Q: The target is a DUF2384 domain-containing protein from Parashewanella spongiae.

Target sequence: MNLPEANNNESIVGFKAAIKLLSSWDCEEKQIKNILNLDELSFKKFKMSPENALLNNEQLLRVSYLLNIHSALRTVFENPDNVVGFMSMKNNNEFFNGHAPIEILETGKLEDFKNVVDQIDRLILV

Starting nanobody, numbered sequentially along the chain: DVQLQASGGGSVQAGGSLRLSCVASQNGIYSYLFGWYRQVPGSQRERVALIYGDITDYAGSVEGRFTISRDNAKNSIYLQMNNLKPEDSAVYYCRASNKREYWGQGTQVTVSS

Predicted structure:
């Protein structure tokens, strides 16, 4: 129930960074909540008053993975439309199995975030 | 483990400028939460500025005078400090956070009247 006080400013910056990025991927509010592992009440509160955002360490790690994904996509693609569109386009690669990469993140499991980062990183290492 | 090395401190008269640098030992710093903190003897470290992705945040006492920035190619985080005041005198530390937190060695900033 009680969150550590020490992460208050980091939570604010982390929440803002995640919202900016996920919005650029055209995520709906339901998707954003699932990706960040936020319940409805917390999400509404933080969206209305970002200065009150409180994220735990696992949620901040999710934000870090999202930024890693974005950074990797910017390395792979020159066209900005592909950078933001990749996450929402269905992908027939064996790992994505016909799902959009964002759908994998929507499951909310940290392992899935790591695996998505790893798959995108493989595009860099060709 | 990430190693951070802060530099750029020095002495300056009030109204002057300094630029602090923090070099990280590994690539891919875009995904780290970086910050500059400062400490005067006898006080706790206080947040000065944070950068995470493209989002920045500043303490009220420095907003409008300090600018935090990142150069991913150089694995570096900067703090541009303009219109310095005597109360800005402190040891400045850079911090990076991902799964763990990492601190650089401090760099002294001294602002004289």
């Amino acid at each position: 129930m009680n969150l550590p006080e020490a992460n208050n400013n980091e939570s604010i910056v982390g929440f803002k960074a995640a919202i900016k990025l996920l919005s650029s991927w055209d995520c709906e509010e339901k998707q954003i909540k699932n990706i960040l592992n936020l319940d409805e009440l917390s999400f509404k509160k933080f969206k209305m008053s970002p200065e009150n955002a409180l994220l735990n360490n696992e949620q901040l790690l999710r934000v870090s993975y999202l930024l890693n994904i974005h950074s990797a996509l910017r390395t792979v693609f020159e066209n900005p439309d592909n950078v933001v569109g990749f996450m929402s386009m269905k992908n027939n690669n064996e790992f994505f199995n016909g799902h959009a990469p964002i759908e994998i993140l929507e499951t909310g499991k940290l392992e899935d975030f790591k695996n998505v980062v790893d798959q995108i990183d493989r595009l860099i290492l060709v | 483990d990430v190693q951070l090395q802060a530099s750029g401190g020095g002495s300056v008269q009030a109204g002057g400028s300094l630029r602090l640098s923090c070099v990280a030992s590994q690539n891919g710093i875009y995904s780290y939460l970086f910050g500059w903190y400062r400490q005067v003897p006898g006080s706790q470290r206080e947040r000065v500025a944070l950068i995470y992705g493209d989002i920045t945040d500043y303490a009220g006492s420095v907003e409008g005078r300090f600018t935090i920035s990142r150069d991913n190619a150089k694995n570096s985080i900067y703090l541009q400090m303009n219109n310095l005041k005597p109360e800005d005198s402190a040891v400045y530390y850079c911090r990076a956070s991902n799964k763990r937190e990492y601190w650089g060695q401090g760099t002294q900033v001294t602002v004289s009247s």

A: All structures and outcomes here are computed predictions rather than experimental measurements.

Q: With the starting nanobody as the reference, how does the mutant G53A/D54W/R95T fare?

A: It comes out far behind in the prediction. In the reference, CDR2 residues G53 and D54 only graze the target's L67 and K20, while R95 in CDR3 forms a salt bridge with the target's E10. Threonine cannot keep that charge pair, and tryptophan adds considerable bulk. The mutant has no reliable placement on the target, so its contacts are unknown, and no single mutation can be blamed.

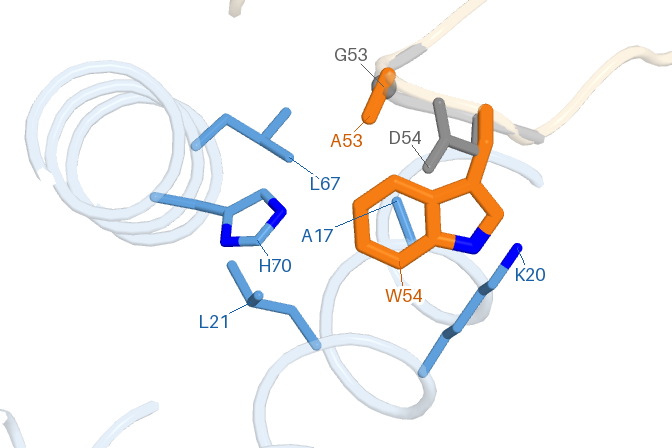
D54W and G53A overlaid on the reference pose near target K20 and L67, with old side chains gray, new ones orange and target residues blue. In every panel, a dashed line is a polar contact in that particular model; the text counts only contacts that most of the models share.

Q: What about L33R/N98L/K99L?

A: This scores far below the reference. L33 in CDR1 rests against the target's E10; in CDR3, N98 hydrogen-bonds to target S64 and K99 lies against target L61. Arginine near a glutamate and leucine near a leucine sound plausible, but the model finds no convincing arrangement. Losing the N98 side chain's ability to hydrogen-bond is just one possible cause.

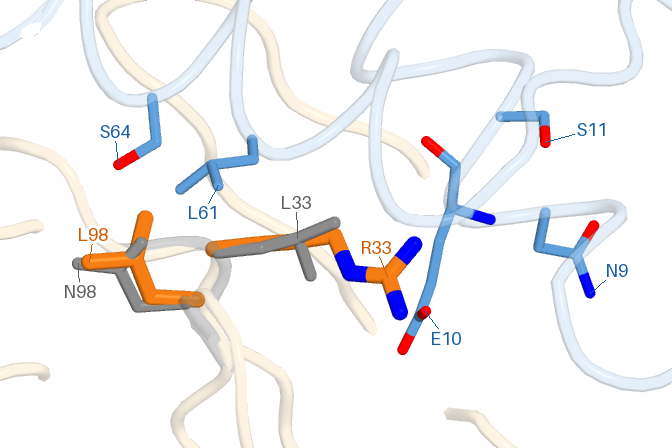
L33R and N98L overlaid on the reference pose near target E10, L61 and S64.

Q: What does L50N do?

A: The modelled interface deteriorates sharply. L50 in CDR2 sits against the target's N9 and V13, and with asparagine there the complex becomes uncertain. Asparagine is close to leucine in size but polar, so the likely loss is hydrophobic contact with V13.

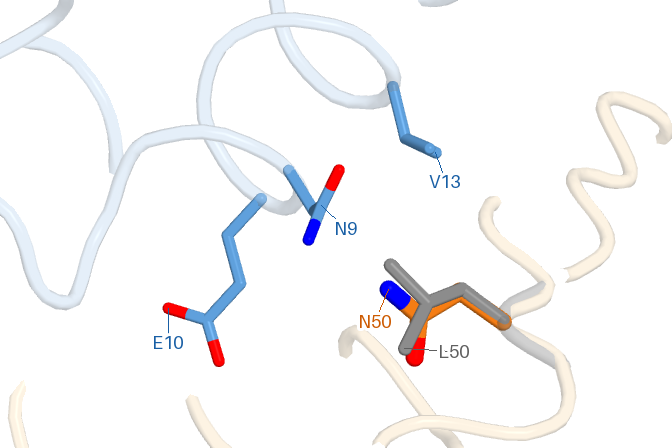
L50N overlaid on the reference pose beside target N9, E10 and V13.

Q: How does L33K/D54S/N98S compare?

A: It is a much poorer predicted binder, with no dependable docking. The mutations replace the leucine against target E10, remove the negative charge near target K20 and shorten the side chain that hydrogen-bonds to target S64. A positive residue at binder position 33 again brings no evident benefit, though its own effect cannot be separated out.

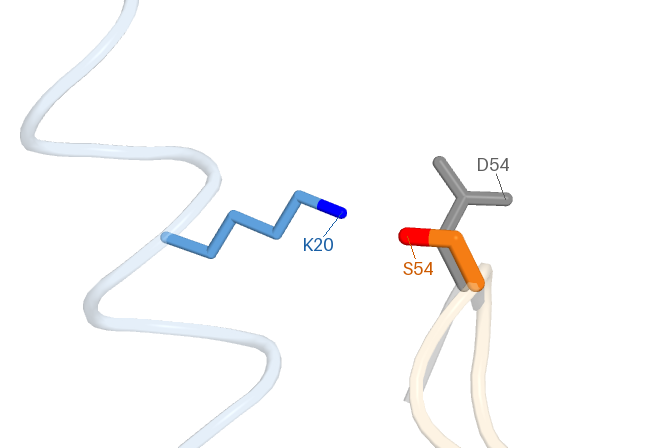
D54S overlaid on the reference pose near target K20.

Q: And Y30D?

A: The mutant comes out behind in the prediction. Y30 in CDR1 lays its ring against L67, H70 and S71 on a target helix. Aspartate is short and charged, and probably cannot cover that patch, especially the leucine. The model no longer settles on a position for the nanobody.

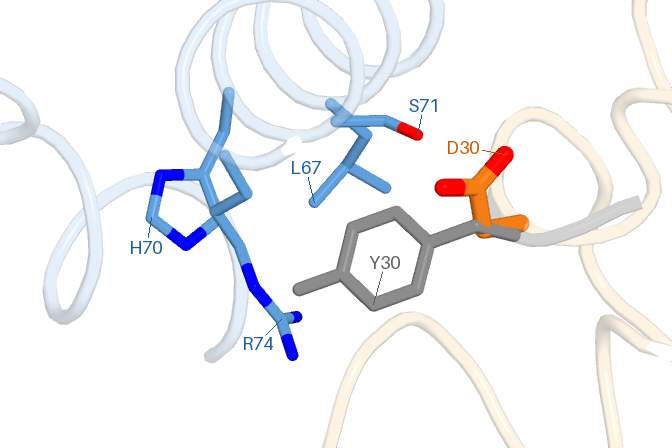
Y30D overlaid on the reference pose beside target L67, H70 and S71.

Q: What happens with Y30F/L50N/D54R?

A: It scores far below the reference, and its placement is unreliable. Phenylalanine retains the ring that meets target L67, while D54R puts a positive charge near target K20. But L50N is costly even alone and could account for the result, so this says little about the other two mutations.

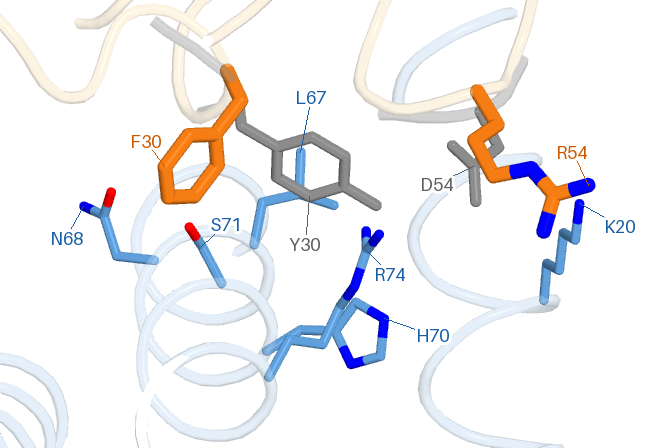
Y30F and D54R overlaid on the reference pose near target K20, L67, H70 and S71.

Q: How about S31L/L33R/R95I?

A: This is a poorer predicted binder. S31 in CDR1 nestles against the target's L67 and N68, hydrogen-bonding to N68 and making a backbone hydrogen bond to target S64. Leucine is larger and lacks the hydroxyl. R95I also removes the salt bridge to target E10, and L33R nearby does not rescue the mutant, whose pose remains unresolved.

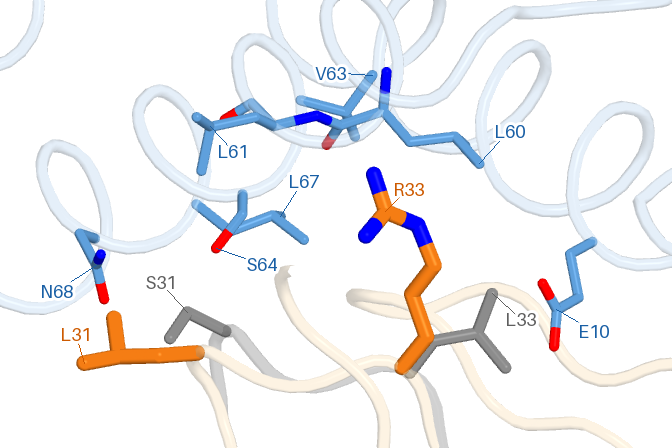
L33R and S31L overlaid on the reference pose near target E10, S64, L67 and N68.

Q: What does Y52F do?

A: The modelled interface improves greatly, and this mutant becomes the reference. Y52 in CDR2 sits among the target's V13, G14, V63 and L67 and hydrogen-bonds to the backbone of target L60 and S64. F52 gives up those bonds, keeps the other contacts and rests against S64. Elsewhere, the binder's Y30 loses contact with target S71, and its N98 loses the hydrogen bond to S64.

A plausible reading is that this largely nonpolar site suits a plain ring better. Burying a hydroxyl means stripping away its water, a cost that hydrogen bonds do not always repay.

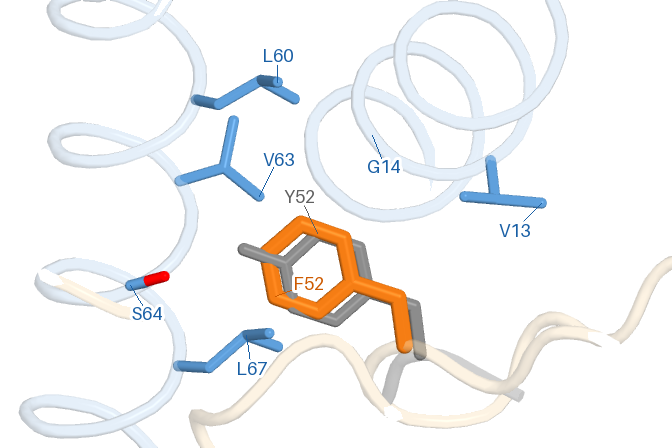
Y52F among target V13, G14, L60, V63, S64 and L67.

Q: How does L50P/F52L/G53R fare?

A: It falls far behind the new reference in the prediction, with no trustworthy pose. L50 now touches the target's N9, E10 and V13, and proline could both reduce that contact and distort the backbone. F52L removes the aromatic ring from its nonpolar site, and G53R puts a long charged side chain near target L67. Any of these could contribute.

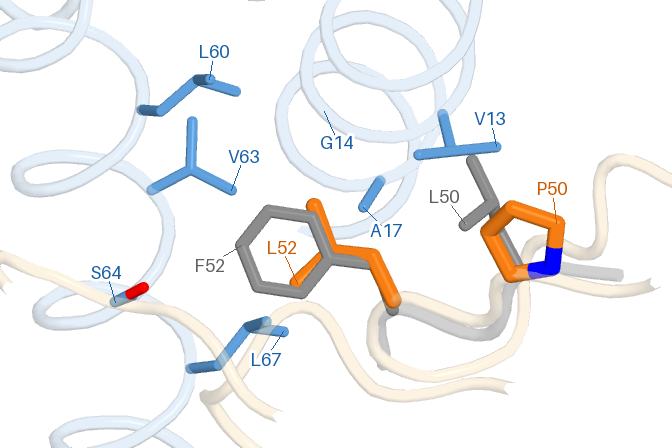
F52L and L50P overlaid on the reference pose near target V13, V63 and L67.

Q: And N98R/K99G/R100G?

A: The mutant scores above the reference and takes its place. In CDR3, N98 only brushes the target's L61 and S64, whereas R98 lies against S64. G99 keeps just a trace of the contact K99 makes with L61, and position 100 has no lasting target contact before or after. Meanwhile, the binder's D54 trades a salt bridge with target K20 for simple contact.

These shifts do not clearly explain the gain. The glycines may let the loop settle more comfortably, but none of the three mutations can be credited individually.

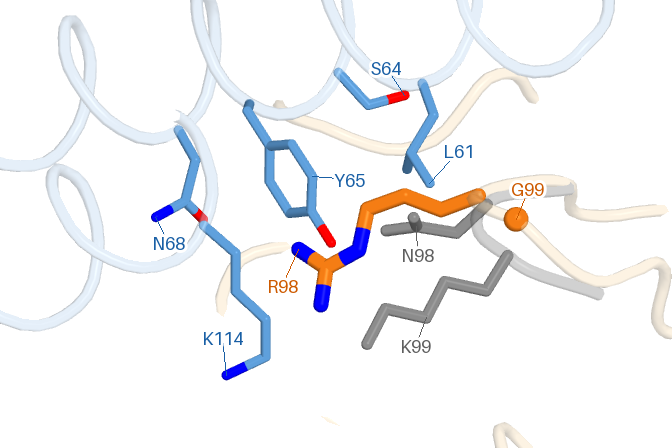
N98R and K99G near target L61, S64, Y65 and N68.

Q: What is the effect of S31Q?

A: The modelled interface deteriorates badly. In the current reference, S31 fits against the target's S64, L67 and N68 and keeps its backbone hydrogen bond to S64. Glutamine is also polar, yet the model cannot place the mutant with any certainty. That suggests there is too little room for a longer side chain.

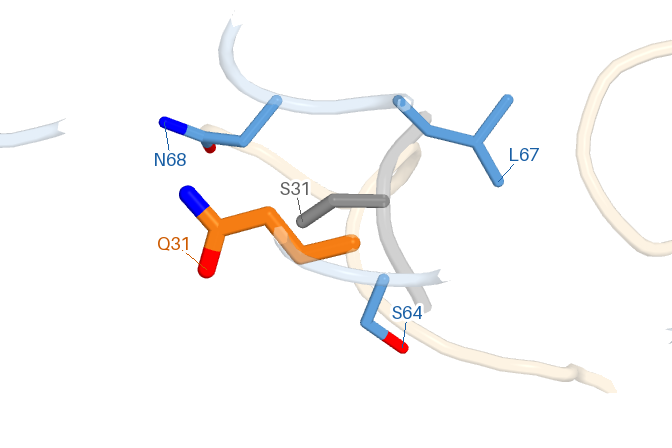
S31Q overlaid on the reference pose beside target S64, L67 and N68.

Q: What about S31D/F52Y/G99R?

A: The result is a far poorer predicted binder with no well-defined pose. Aspartate brings charge into the close fit beside target L67, tyrosine restores the hydroxyl disfavored earlier, and arginine adds bulk near target L61. The reversal at binder position 52 probably contributes, but its share is unknown.

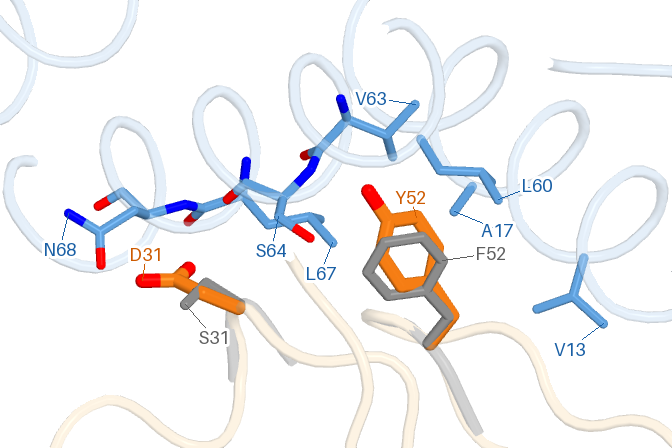
F52Y and S31D overlaid on the reference pose near target V13, V63, S64, L67 and N68.

Q: How does S31R/L50G/S97A compare?

A: It scores far below the reference. Arginine replaces the small serine against target S64, L67 and N68, and glycine removes the side chain covering target V13. S97 in CDR3 has only a glancing contact with S64 to lose. The new arrangement is uncertain, but the outcome agrees with the single mutations at binder positions 31 and 50.

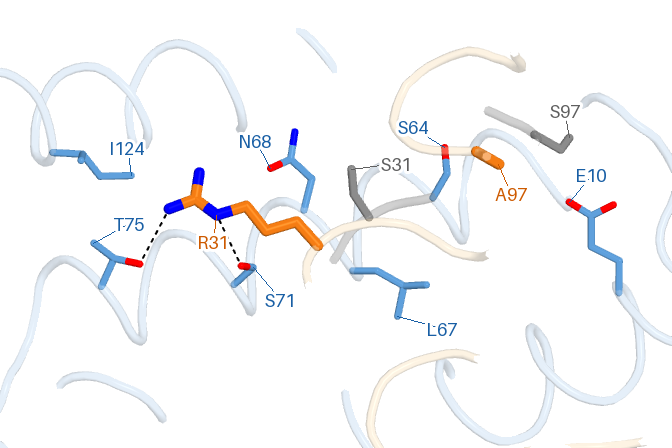
S31R and S97A near target E10, S64, L67, N68 and S71.

Q: And I55W?

A: In the prediction, this mutant comes out far behind. I55 in CDR2 fits against V13, K16 and A17 along a target helix. Tryptophan is hydrophobic too, but leaves the model without a credible complex. Its broad, rigid ring system may not fit where the compact isoleucine does.

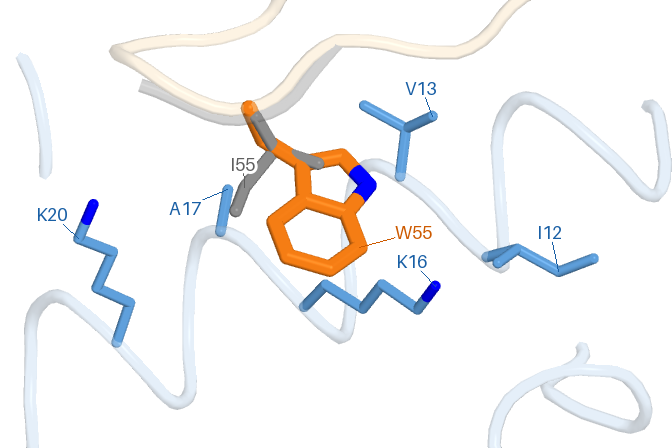
I55W overlaid on the reference pose near target V13, K16 and A17.

Q: What happens with F34M?

A: It scores about level with the reference, which is kept. Neither side chain at this CDR1 position has sustained contact with the target. The binder's R98 gains a hydrogen bond to target N68, but that brings no clear predicted advantage.

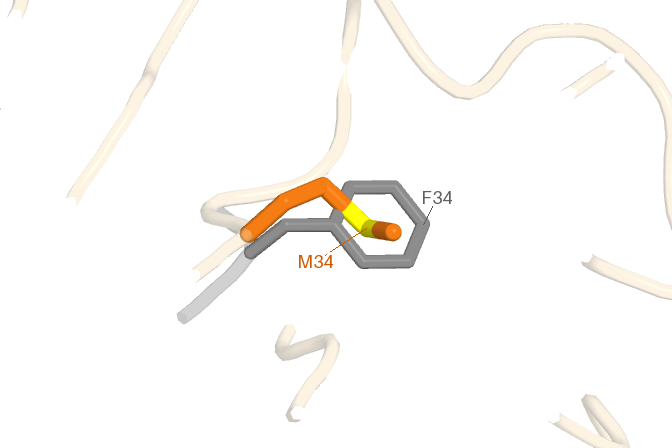
F34M, with no target residue close enough to be drawn.

Q: How about E101A?

A: The prediction is essentially unchanged, and the mutation is not carried forward. Neither glutamate nor alanine at this CDR3 position consistently reaches the target, which probably explains why the charge matters so little.

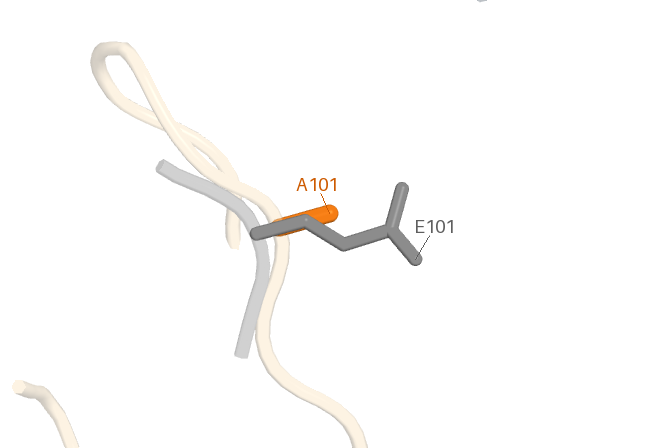
E101A, with no target residue near enough to be shown.

Q: What does F52M do?

A: The mutant is a poorer predicted binder, so F52 stays. Methionine still contacts the target's V63, S64 and L67, but loses V13 and G14 while picking up A17. The binder's Y30 also gains contact with target H70. A flexible chain seems to bridge the two helical stretches less well than a flat ring, so hydrophobicity alone appears insufficient.

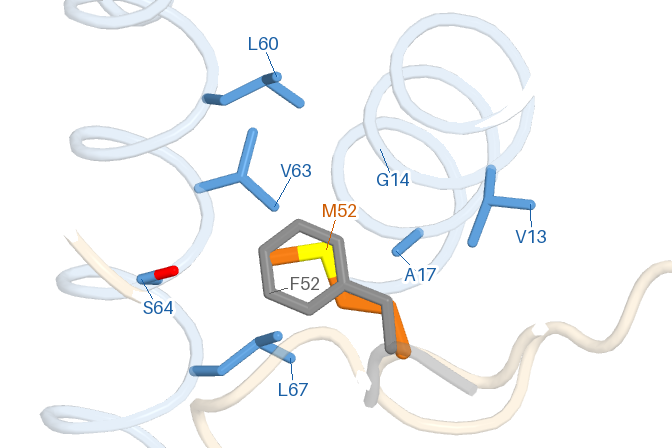
F52M among target V13, G14, A17, V63, S64 and L67.

Q: Which design is best overall?

A: The one carrying Y52F/N98R/K99G/R100G. It scores far above the starting nanobody, and its interface is modelled with confidence.

Its sequence is: DVQLQASGGGSVQAGGSLRLSCVASQNGIYSYLFGWYRQVPGSQRERVALIFGDITDYAGSVEGRFTISRDNAKNSIYLQMNNLKPEDSAVYYCRASRGGEYWGQGTQVTVSS

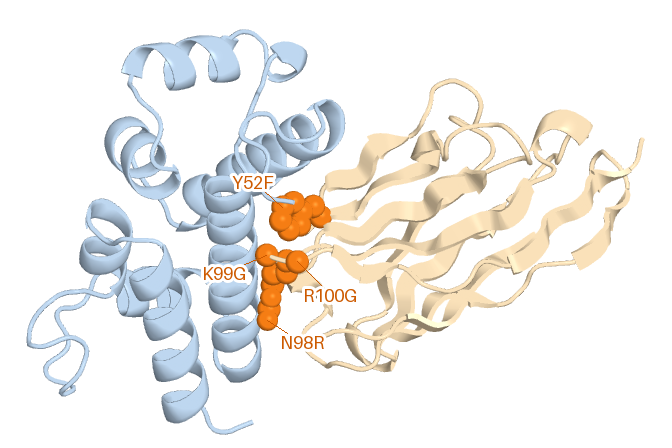
The whole final complex, with the target pale blue, the binder pale orange and side chains that differ from the start as orange spheres.

Q: What does this target want from a binder?

A: The predictions favor close, largely hydrophobic coverage of the helical surface around target V13, V63 and L67. At binder position 52 they prefer phenylalanine to tyrosine or methionine. Around it they favor leucine at 50 and compact isoleucine at 55 against target V13, tyrosine at 30 against target L67, and a small serine at 31 beside target S64 and N68.

The best design also keeps L33 against target E10, the R95 salt bridge to E10 and a hydrogen bond from framework R47 to target N9, though none is tested alone. In CDR3, R98, G99 and G100 are favored as a set, while the mutations at 34 and 101 make little difference.

The predictions argue against a polar residue at 50, a short charged one at 30, and extra bulk at 31 or 55. They also caution against judging by hydrogen bonds alone, since the largest predicted gain comes from a mutation that gives some up.